# A minibinder against a Natrialbaceae thiol-disulfide isomerase

The binder covered two neighbouring surfaces of its target, a thiol-disulfide isomerase or thioredoxin from Natrialbaceae. One was a patch made largely of loops around a tryptophan, with acidic residues along one edge, and the other was a stretch near the N-terminus rich in leucine, alanine and glycine. All structures and binding effects described here came from structure prediction, so they are plausible estimates and not measurements.

Target sequence: MRRREVLAGAAGLAALGGGAIAVSERNPLESDAAVDPIELETIDAPGSDAGTVAVPERGRVTFVELFATWCGVCQDMMEPLGRVHEDLDGDVQFVSVTGEPIGNTITREDVADWWREHDGNWPVALDSDLELTEALDGSGVPYAYVLNEDNVVTWSGRGRKSAEEIRSAIDTAGGE

Starting binder, 64 residues in three helices: NERFERRARYLAEQLALARGKPDDRRKIRAQLEDTFENAVAAGMTEQEVRDMYERVAREVAREQ

Backbone model:
């Protein structure tokens, strides 16, 4: 019952996002460093079996979408992502990952319900310790990444992306 | 303690990027409140968590 009072003393947090500063790209993703696979829990949801998955998986082109269930732009992206996933013509790891803190505010069932509600039909994983998010230097959602077969990031971007742009990035990373 | 600071930074960054999205900001703040409560339950004092939140906010604002 005192949730708003807990944050009232942290005036700096209340001011975040109030400035006129345009979000600049967080590049230097032209680094040659490979991203080591990180084992993440997958949940039971449409297109996704409960278990674990290594992301990014070596030897495959990988597409990762970082999302959050509260995020309206992430919700909007589900339709174009579904089209890309449906059209994949190759061995591509296609996974959405949320860094939301599973607990009292949001549960695994809440994520699965969101997935169903927005027509998810591919693996969805939890980055509850934010290991993958840190490895990708991720900031904000939605944030998409394409990694080549050596797990080097070849394309990334925050925010709304078209299915065509994502498909092109995947094709470029794998020669497709 | 480092786990809670990592979480707080992640949520603060998302809050900074949710300009003009009051529903998103409300939900992010709820997760910050949940993180606060979990940090206290894990043994931090309320003042320690507030100080951490203020430090994180300054760092995130500087990165804008």
């Amino acid at each position: 019952m005192r949730r708003r009072e807990v944050l009232a003393g942290a005036a700096g947090l209340a001011a975040l996002g109030g400035g006129a500063i345009a979000v600049s790209e967080r590049n230097p993703l032209e680094s040659d460093a490979a991203v080591d696979p990180i084992e993440l829990e997958t949940i039971d949801a449409p297109g996704s079996d409960a278990g674990t998955v290594a992301v990014p998986e070596r030897g495959r082109v990988t597409f990762v979408e970082l999302f959050a269930t509260w995020c309206g732009v992430c919700q909007d992206m589900m339709e174009p992502l579904g089209r890309v996933h449906e059209d994949l013509d190759g061995d591509v790891q296609f996974v959405s990952v949320t860094g939301e803190p599973i607990g009292n505010t949001i549960t695994r069932e809440d994520v699965a319900d969101w997935w169903r509600e927005h027509d998810g039909n591919w693996p969805v994983a939890l980055d509850s310790d934010l290991e993958l998010t840190e490895a990708l230097d991720g900031s904000g959602v939605p944030y998409a990444y394409v990694l080549n077969e050596d797990n080097v990031v070849t394309w990334s971007g925050r925010g709304r992306k078209s299915a065509e742009e994502i498909r092109s990035a995947i094709d470029t990373a794998g020669g497709e | 303690n480092e786990r809670f600071e990592r979480r707080a930074r992640y949520l603060a960054e998302q809050l900074a990027l949710a300009r003009g999205k009051p529903d998103d900001r409300r939900k992010i703040r709820a997760q910050l409140e949940d993180t606060f409560e979990n940090a206290v339950a894990a043994g931090m004092t309320e003042q320690e968590v507030r100080d951490m939140y203020e430090r994180v906010a300054r760092e995130v604002a500087r990165e804008q």

Each variant made one change to the binder and was compared with the baseline, meaning the best design up to that point.

1. Asp24Glu lengthened an acidic side chain in helix 2 that lay against target Trp70. The variant was predicted to bind much more tightly and became the baseline. Glu24 kept the tryptophan contact and added a hydrogen bond to the backbone of target Gly72, probably because the extra methylene brought the carboxylate within reach. Elsewhere, binder Asp34 gained a hydrogen bond to the backbone of target Thr105, and binder Glu37 lost its salt bridge with target Arg3.

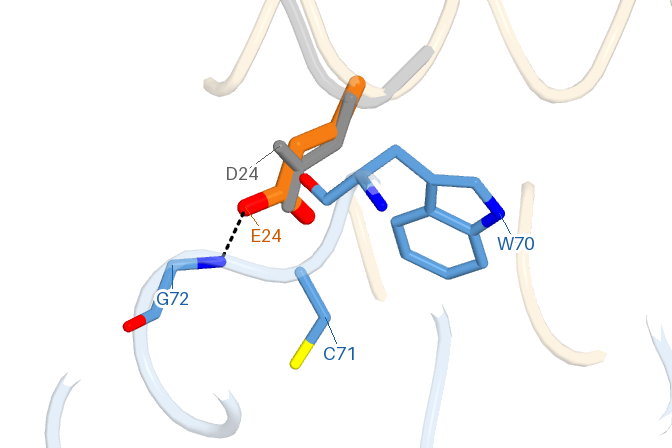
Asp24Glu, with the old side chain in gray, the new one in orange, and target Trp70, Cys71 and Gly72 in blue. These views use one predicted model apiece and draw its polar contacts as dashes; the text follows the consensus of the predictions, so the two can differ.

2. Asp34Glu altered a helix 2 residue that was hydrogen bonded to both the backbone and the side chain of target Thr105. Predicted binding was stronger, and the change was kept. Glu34 preserved those bonds and also reached target Asn104, resting against it and bonding to its backbone. The longer side chain seemed to fit this loop more fully, as suits a carboxylate, which can accept hydrogen bonds from neighbouring backbone amides. Binder Glu33 also came into contact with target Arg3.

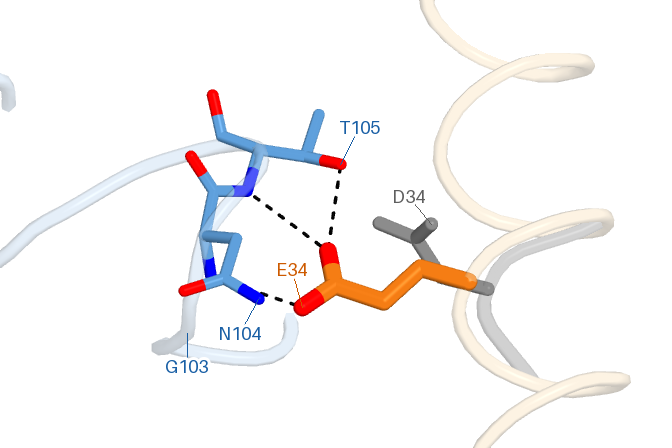
Asp34Glu beside target Gly103, Asn104 and Thr105.

3. Leu17Gln put a polar side chain in helix 1, where leucine had touched target Val23 and Arg158. Predicted binding was about the same, so the baseline kept its leucine. Gln17 stayed against Arg158 and formed a hydrogen bond with it but no longer met Val23, while binder Gln14 lost contact with target Gly140. The new polar bond may have roughly paid for the lost packing.

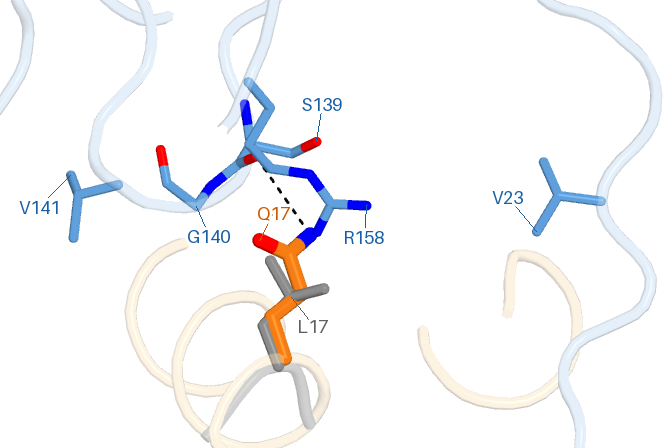
Leu17Gln with target Val23, Arg158 and the stretch from Ser139 to Val141.

4. Gln14Arg brought a longer, positively charged residue to a helix 1 position that sat against target Trp70 and Gly140. The result was a large predicted loss, and the change was dropped. The variant could not be placed reliably on the target, so there were no new contacts to interpret. Arginine may have been too large for the space, or its charge may have been costly to bury there.

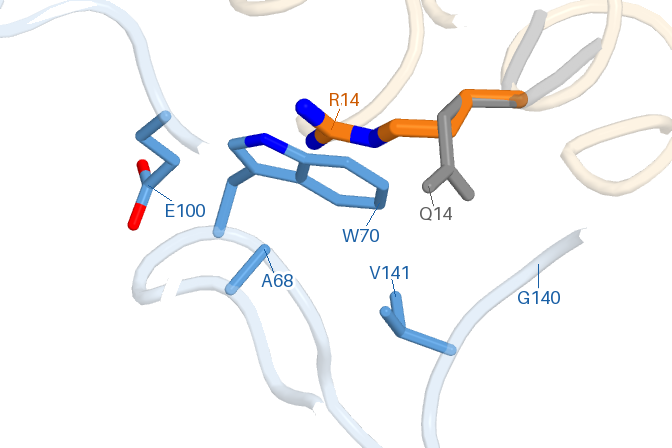
Gln14Arg, overlaid on the earlier design's pose, with target Trp70, Glu100, Gly140 and Val141.

5. Glu13His replaced a helix 1 glutamate that only grazed target Ser139. This variant was predicted to bind worse and was set aside. His13 had no consistent partner on the target, although binder Leu32 gained a contact with target Leu13. These small differences did not explain the loss.

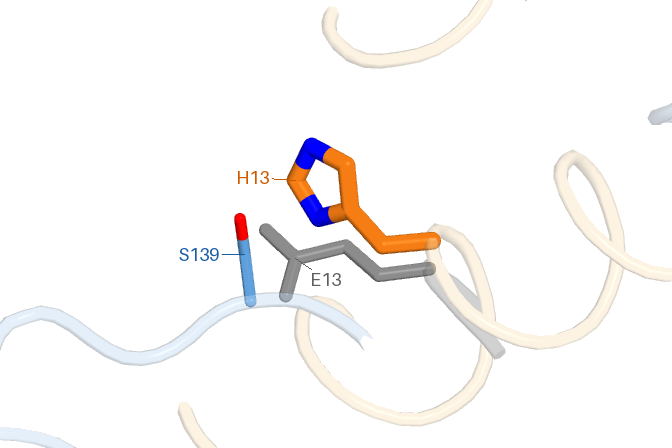
Glu13His near target Ser139.

6. Glu37Gln removed a negative charge from helix 2. In this comparison the baseline glutamate formed a salt bridge with target Arg3, a pairing that came and went between models. Predicted binding hardly moved, and the baseline stood. Gln37 made no lasting contact, binder Arg25 lost its hydrogen bond to the backbone of target Leu16, and binder Glu33 came away from target Leu7. The salt bridge was probably worth little, as is common for charge pairs exposed to water.

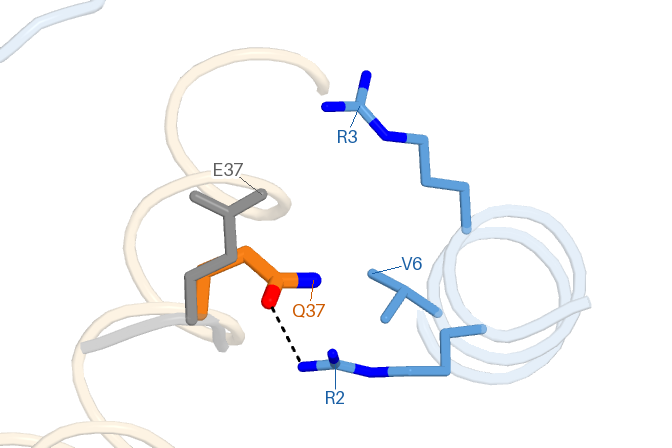
Glu37Gln with target Arg2, Arg3 and Val6.

7. Arg7Ile placed a branched hydrophobic residue in helix 1. The arginine had lain against target Pro101 and Leu130 and had hydrogen bonded to the backbone of target Gly99 and Ser128. The variant was predicted to bind better and became the baseline, now carrying Ile7, Glu24 and Glu34. Ile7 gave up the hydrogen bonds but kept the nonpolar contacts. Binder Leu11 now met target Pro101, binder Glu24 touched target Cys71, and binder Arg3 regained the salt bridge with target Asp129 seen in the starting design. A compact hydrocarbon probably suited the proline and leucine surface better than arginine, whose hydrogen bonds come at the cost of stripping water from a charged group.

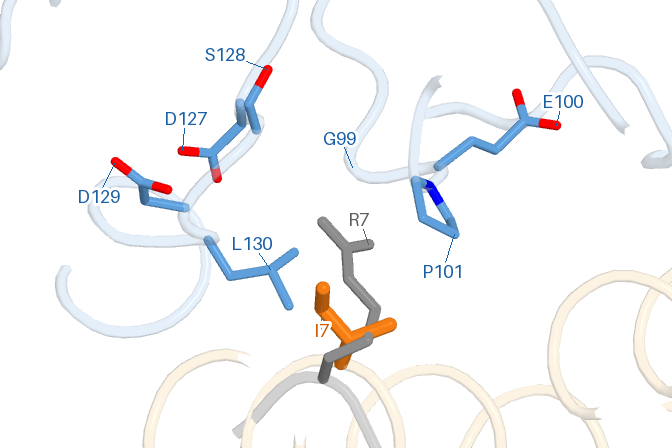
Arg7Ile among target Gly99, Pro101, Ser128, Asp129 and Leu130.

8. Glu24Asp shortened the helix 2 side chain that touched target Trp70 and Cys71 and bonded to the backbone of target Gly72. Predicted binding was much weaker, so Glu24 stayed. Asp24 retained only the tryptophan contact. Since the charge was the same, this mirror image of the first variant pointed to reach as the property that mattered.

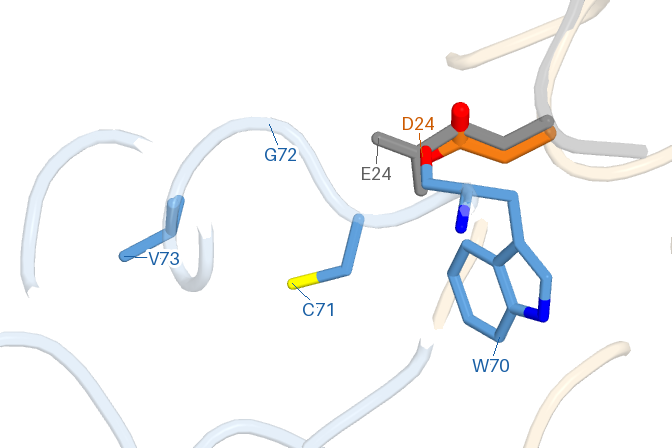
Glu24Asp beside target Trp70, Cys71, Gly72 and Val73.

9. Glu13Asn substituted a shorter, neutral amide for the helix 1 glutamate, which in this baseline brushed target Gly138 and Ser139. The variant was predicted to bind about as well and was not adopted. Asn13 did not engage the target consistently. Binder Ala16 gained a contact with target Leu16, while binder Gln14 lost its packing and backbone hydrogen bond with target Val141, and binder Leu17 left target Arg158. The negative charge at position 13 appeared dispensable, so its removal alone was unlikely to account for the histidine result.

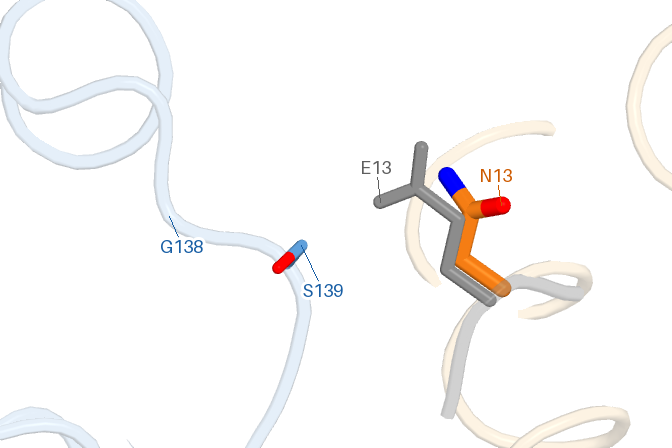
Glu13Asn near target Gly138 and Ser139.

10. Arg19Lys exchanged one basic residue for another in the loop after helix 1, where arginine made only glancing contact with target Gly19, Ala20 and Ile21. There was no clear predicted gain or loss, and arginine was retained. Lys19 settled on no target residue, which suggested that the arginine's light contacts had contributed little.

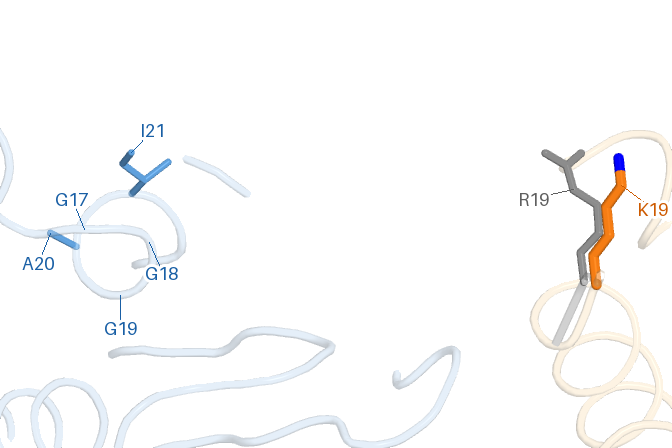
Arg19Lys alongside the target segment from Gly17 to Ile21.

11. Gln14Val introduced a small nonpolar residue into helix 1. The glutamine had fitted against target Trp70, Gly140 and Val141, with a hydrogen bond to the Val141 backbone. Predicted binding was essentially unchanged, and the baseline kept Gln14. Val14 touched only Trp70. Hydrophobic contact with the indole ring may have made up for the interactions that the shorter side chain could not reach.

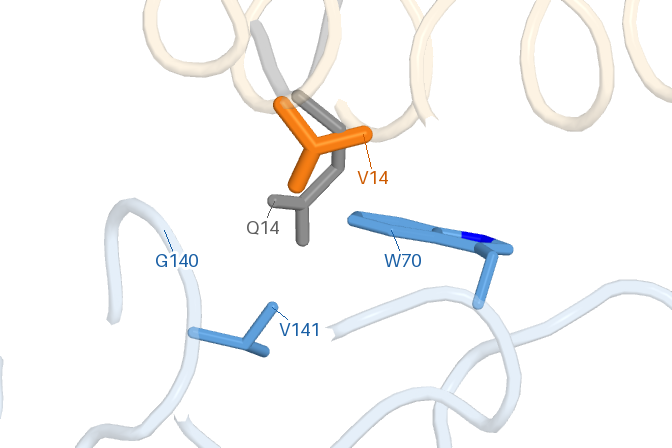
Gln14Val with target Trp70, Gly140 and Val141.

12. Gln14Thr put a small hydroxyl-bearing residue in place of the same glutamine, between target Trp70 and the loop containing Gly140 and Val141. The variant was predicted to bind more weakly and was discarded. Like valine, Thr14 touched only Trp70, and binder Glu24 also lost its contact with target Cys71. Threonine has nearly the shape of valine, with a hydroxyl in place of a methyl group. It probably offered neither the reach of glutamine nor the full nonpolar surface of valine.

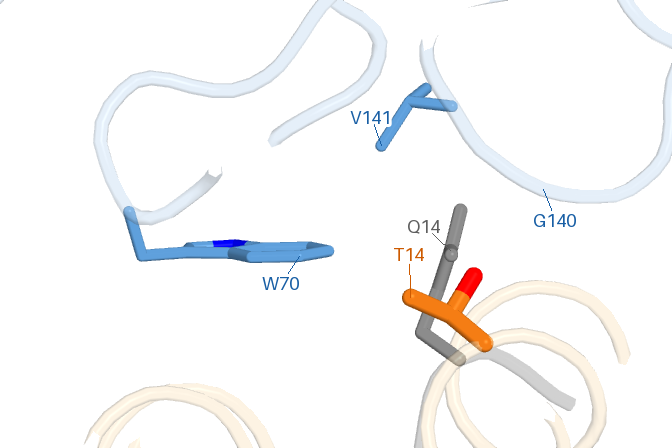
Gln14Thr with target Trp70, Gly140 and Val141.

13. Arg19Met gave a flexible, uncharged side chain to the binder loop position that skimmed target Gly19, Ala20 and Ile21. Predicted binding stayed level, and the change was not carried forward. Met19 lay against target Gly17 and Gly18. Binder Arg29, Glu33 and Glu46 picked up contacts with target Leu7, Arg3 and Met1, respectively, while binder Glu24 lost touch with target Cys71. The added contacts along the target's N-terminal stretch were presumably either of little value or offset by that loss.

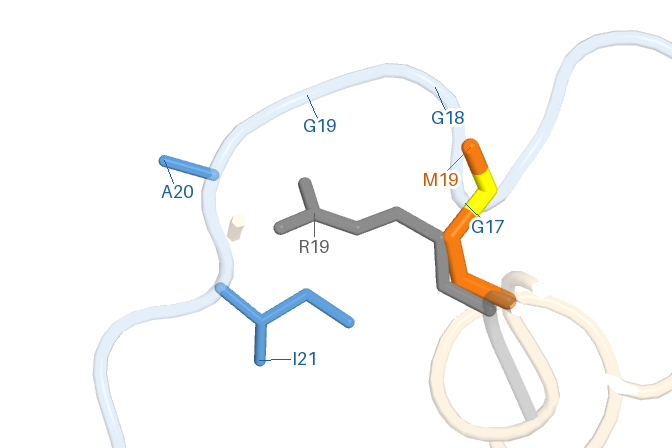
Arg19Met alongside the target segment from Gly17 to Ile21.

14. Ala57Phe added an aromatic ring in helix 3, where alanine had touched target Leu13. The variant was predicted to bind neither better nor worse, so alanine remained. Despite its size, Phe57 made no persistent contact with the target. The ring apparently found no pocket to fill, and the alanine contact seemed easy to spare.

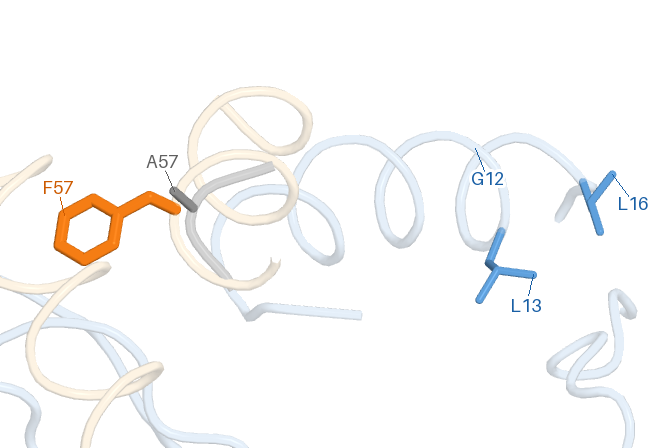
Ala57Phe near target Gly12, Leu13 and Leu16.

15. Glu24Leu swapped in a hydrophobic residue for the helix 2 glutamate that rested on target Trp70 and Cys71 and bonded to the Gly72 backbone. The variant was predicted to bind far worse, and the baseline was left as it was. No dependable arrangement of the complex emerged. Leucine's side chain cannot accept a hydrogen bond, so this result and the aspartate results together suggested that the site needed a polar tip on a sufficiently long side chain.

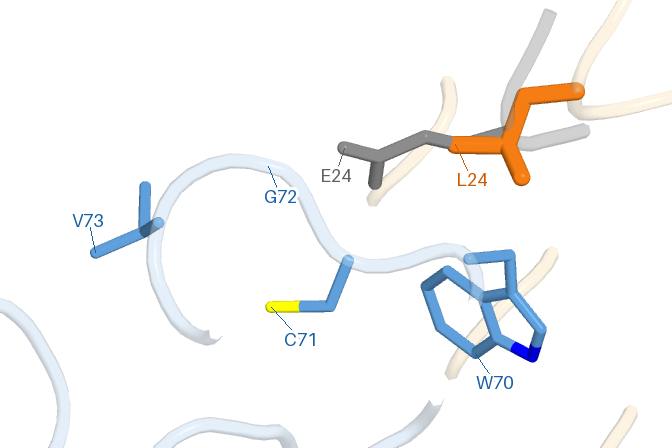
Glu24Leu beside target Trp70, Cys71, Gly72 and Val73.

16. Leu15Ile moved the branch point of a helix 1 side chain that had only faint contact with target Leu13 and Leu16. The outcome was a predicted loss, and leucine was kept. Ile15 held no regular contact, and the binder shifted on the target. Binder Tyr10 lost contact with target Gly99 and binder Gln14 no longer lay against target Val141, while binder Glu34 gained packing with target Thr105. Branching next to the backbone may have disturbed helix 1 or its fit within the bundle, affecting the interface indirectly.

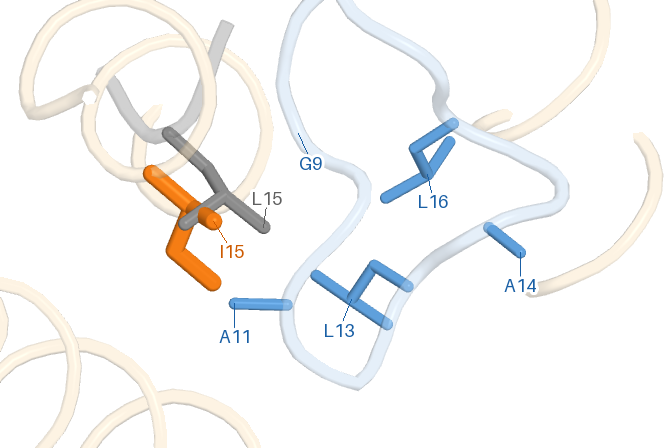
Leu15Ile with target Gly9, Ala11, Leu13, Ala14 and Leu16.

The best design overall was variant 7, which combined Arg7Ile, Asp24Glu and Asp34Glu. It was predicted to bind much more tightly than the starting design, and its interface was modelled with confidence.

Final sequence: NERFERIARYLAEQLALARGKPDERRKIRAQLEETFENAVAAGMTEQEVRDMYERVAREVAREQ

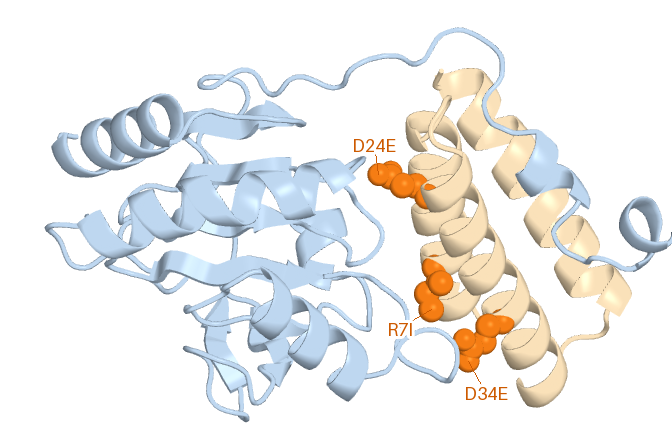
The whole final complex, with the target in pale blue, the binder in pale orange, and the side chains that differ from the start as orange spheres.

The predictions favored a binder that surrounded target Trp70 and reached the backbone nearby. Binder position 24 showed the strongest preference, for a glutamate long enough to lie against the tryptophan and bond to target Gly72. Glutamate was likewise preferred to aspartate at binder position 34, facing target Asn104 and Thr105. Binder position 7 favored a compact hydrophobic residue over target Pro101 and Leu130. Position 14 accepted either glutamine, which reached target Val141, or nonpolar valine against Trp70.

Several binder residues supported the modelled interface but were never varied. Lys27 and Ile28 flanked target Trp70, Tyr10 covered target Leu130 and Thr133, Gln31 bonded to target Glu100, and binder Arg3 and Arg6 paired with target Asp129 and Glu134.

The changes tried at binder positions 17, 19, 37 and 57, which mostly faced the target's N-terminal stretch, made little predicted difference. The residues to avoid in the binder, according to the predictions, were above all aspartate or leucine at 24 and arginine at 14, followed by threonine at 14, histidine at 13 and isoleucine at 15.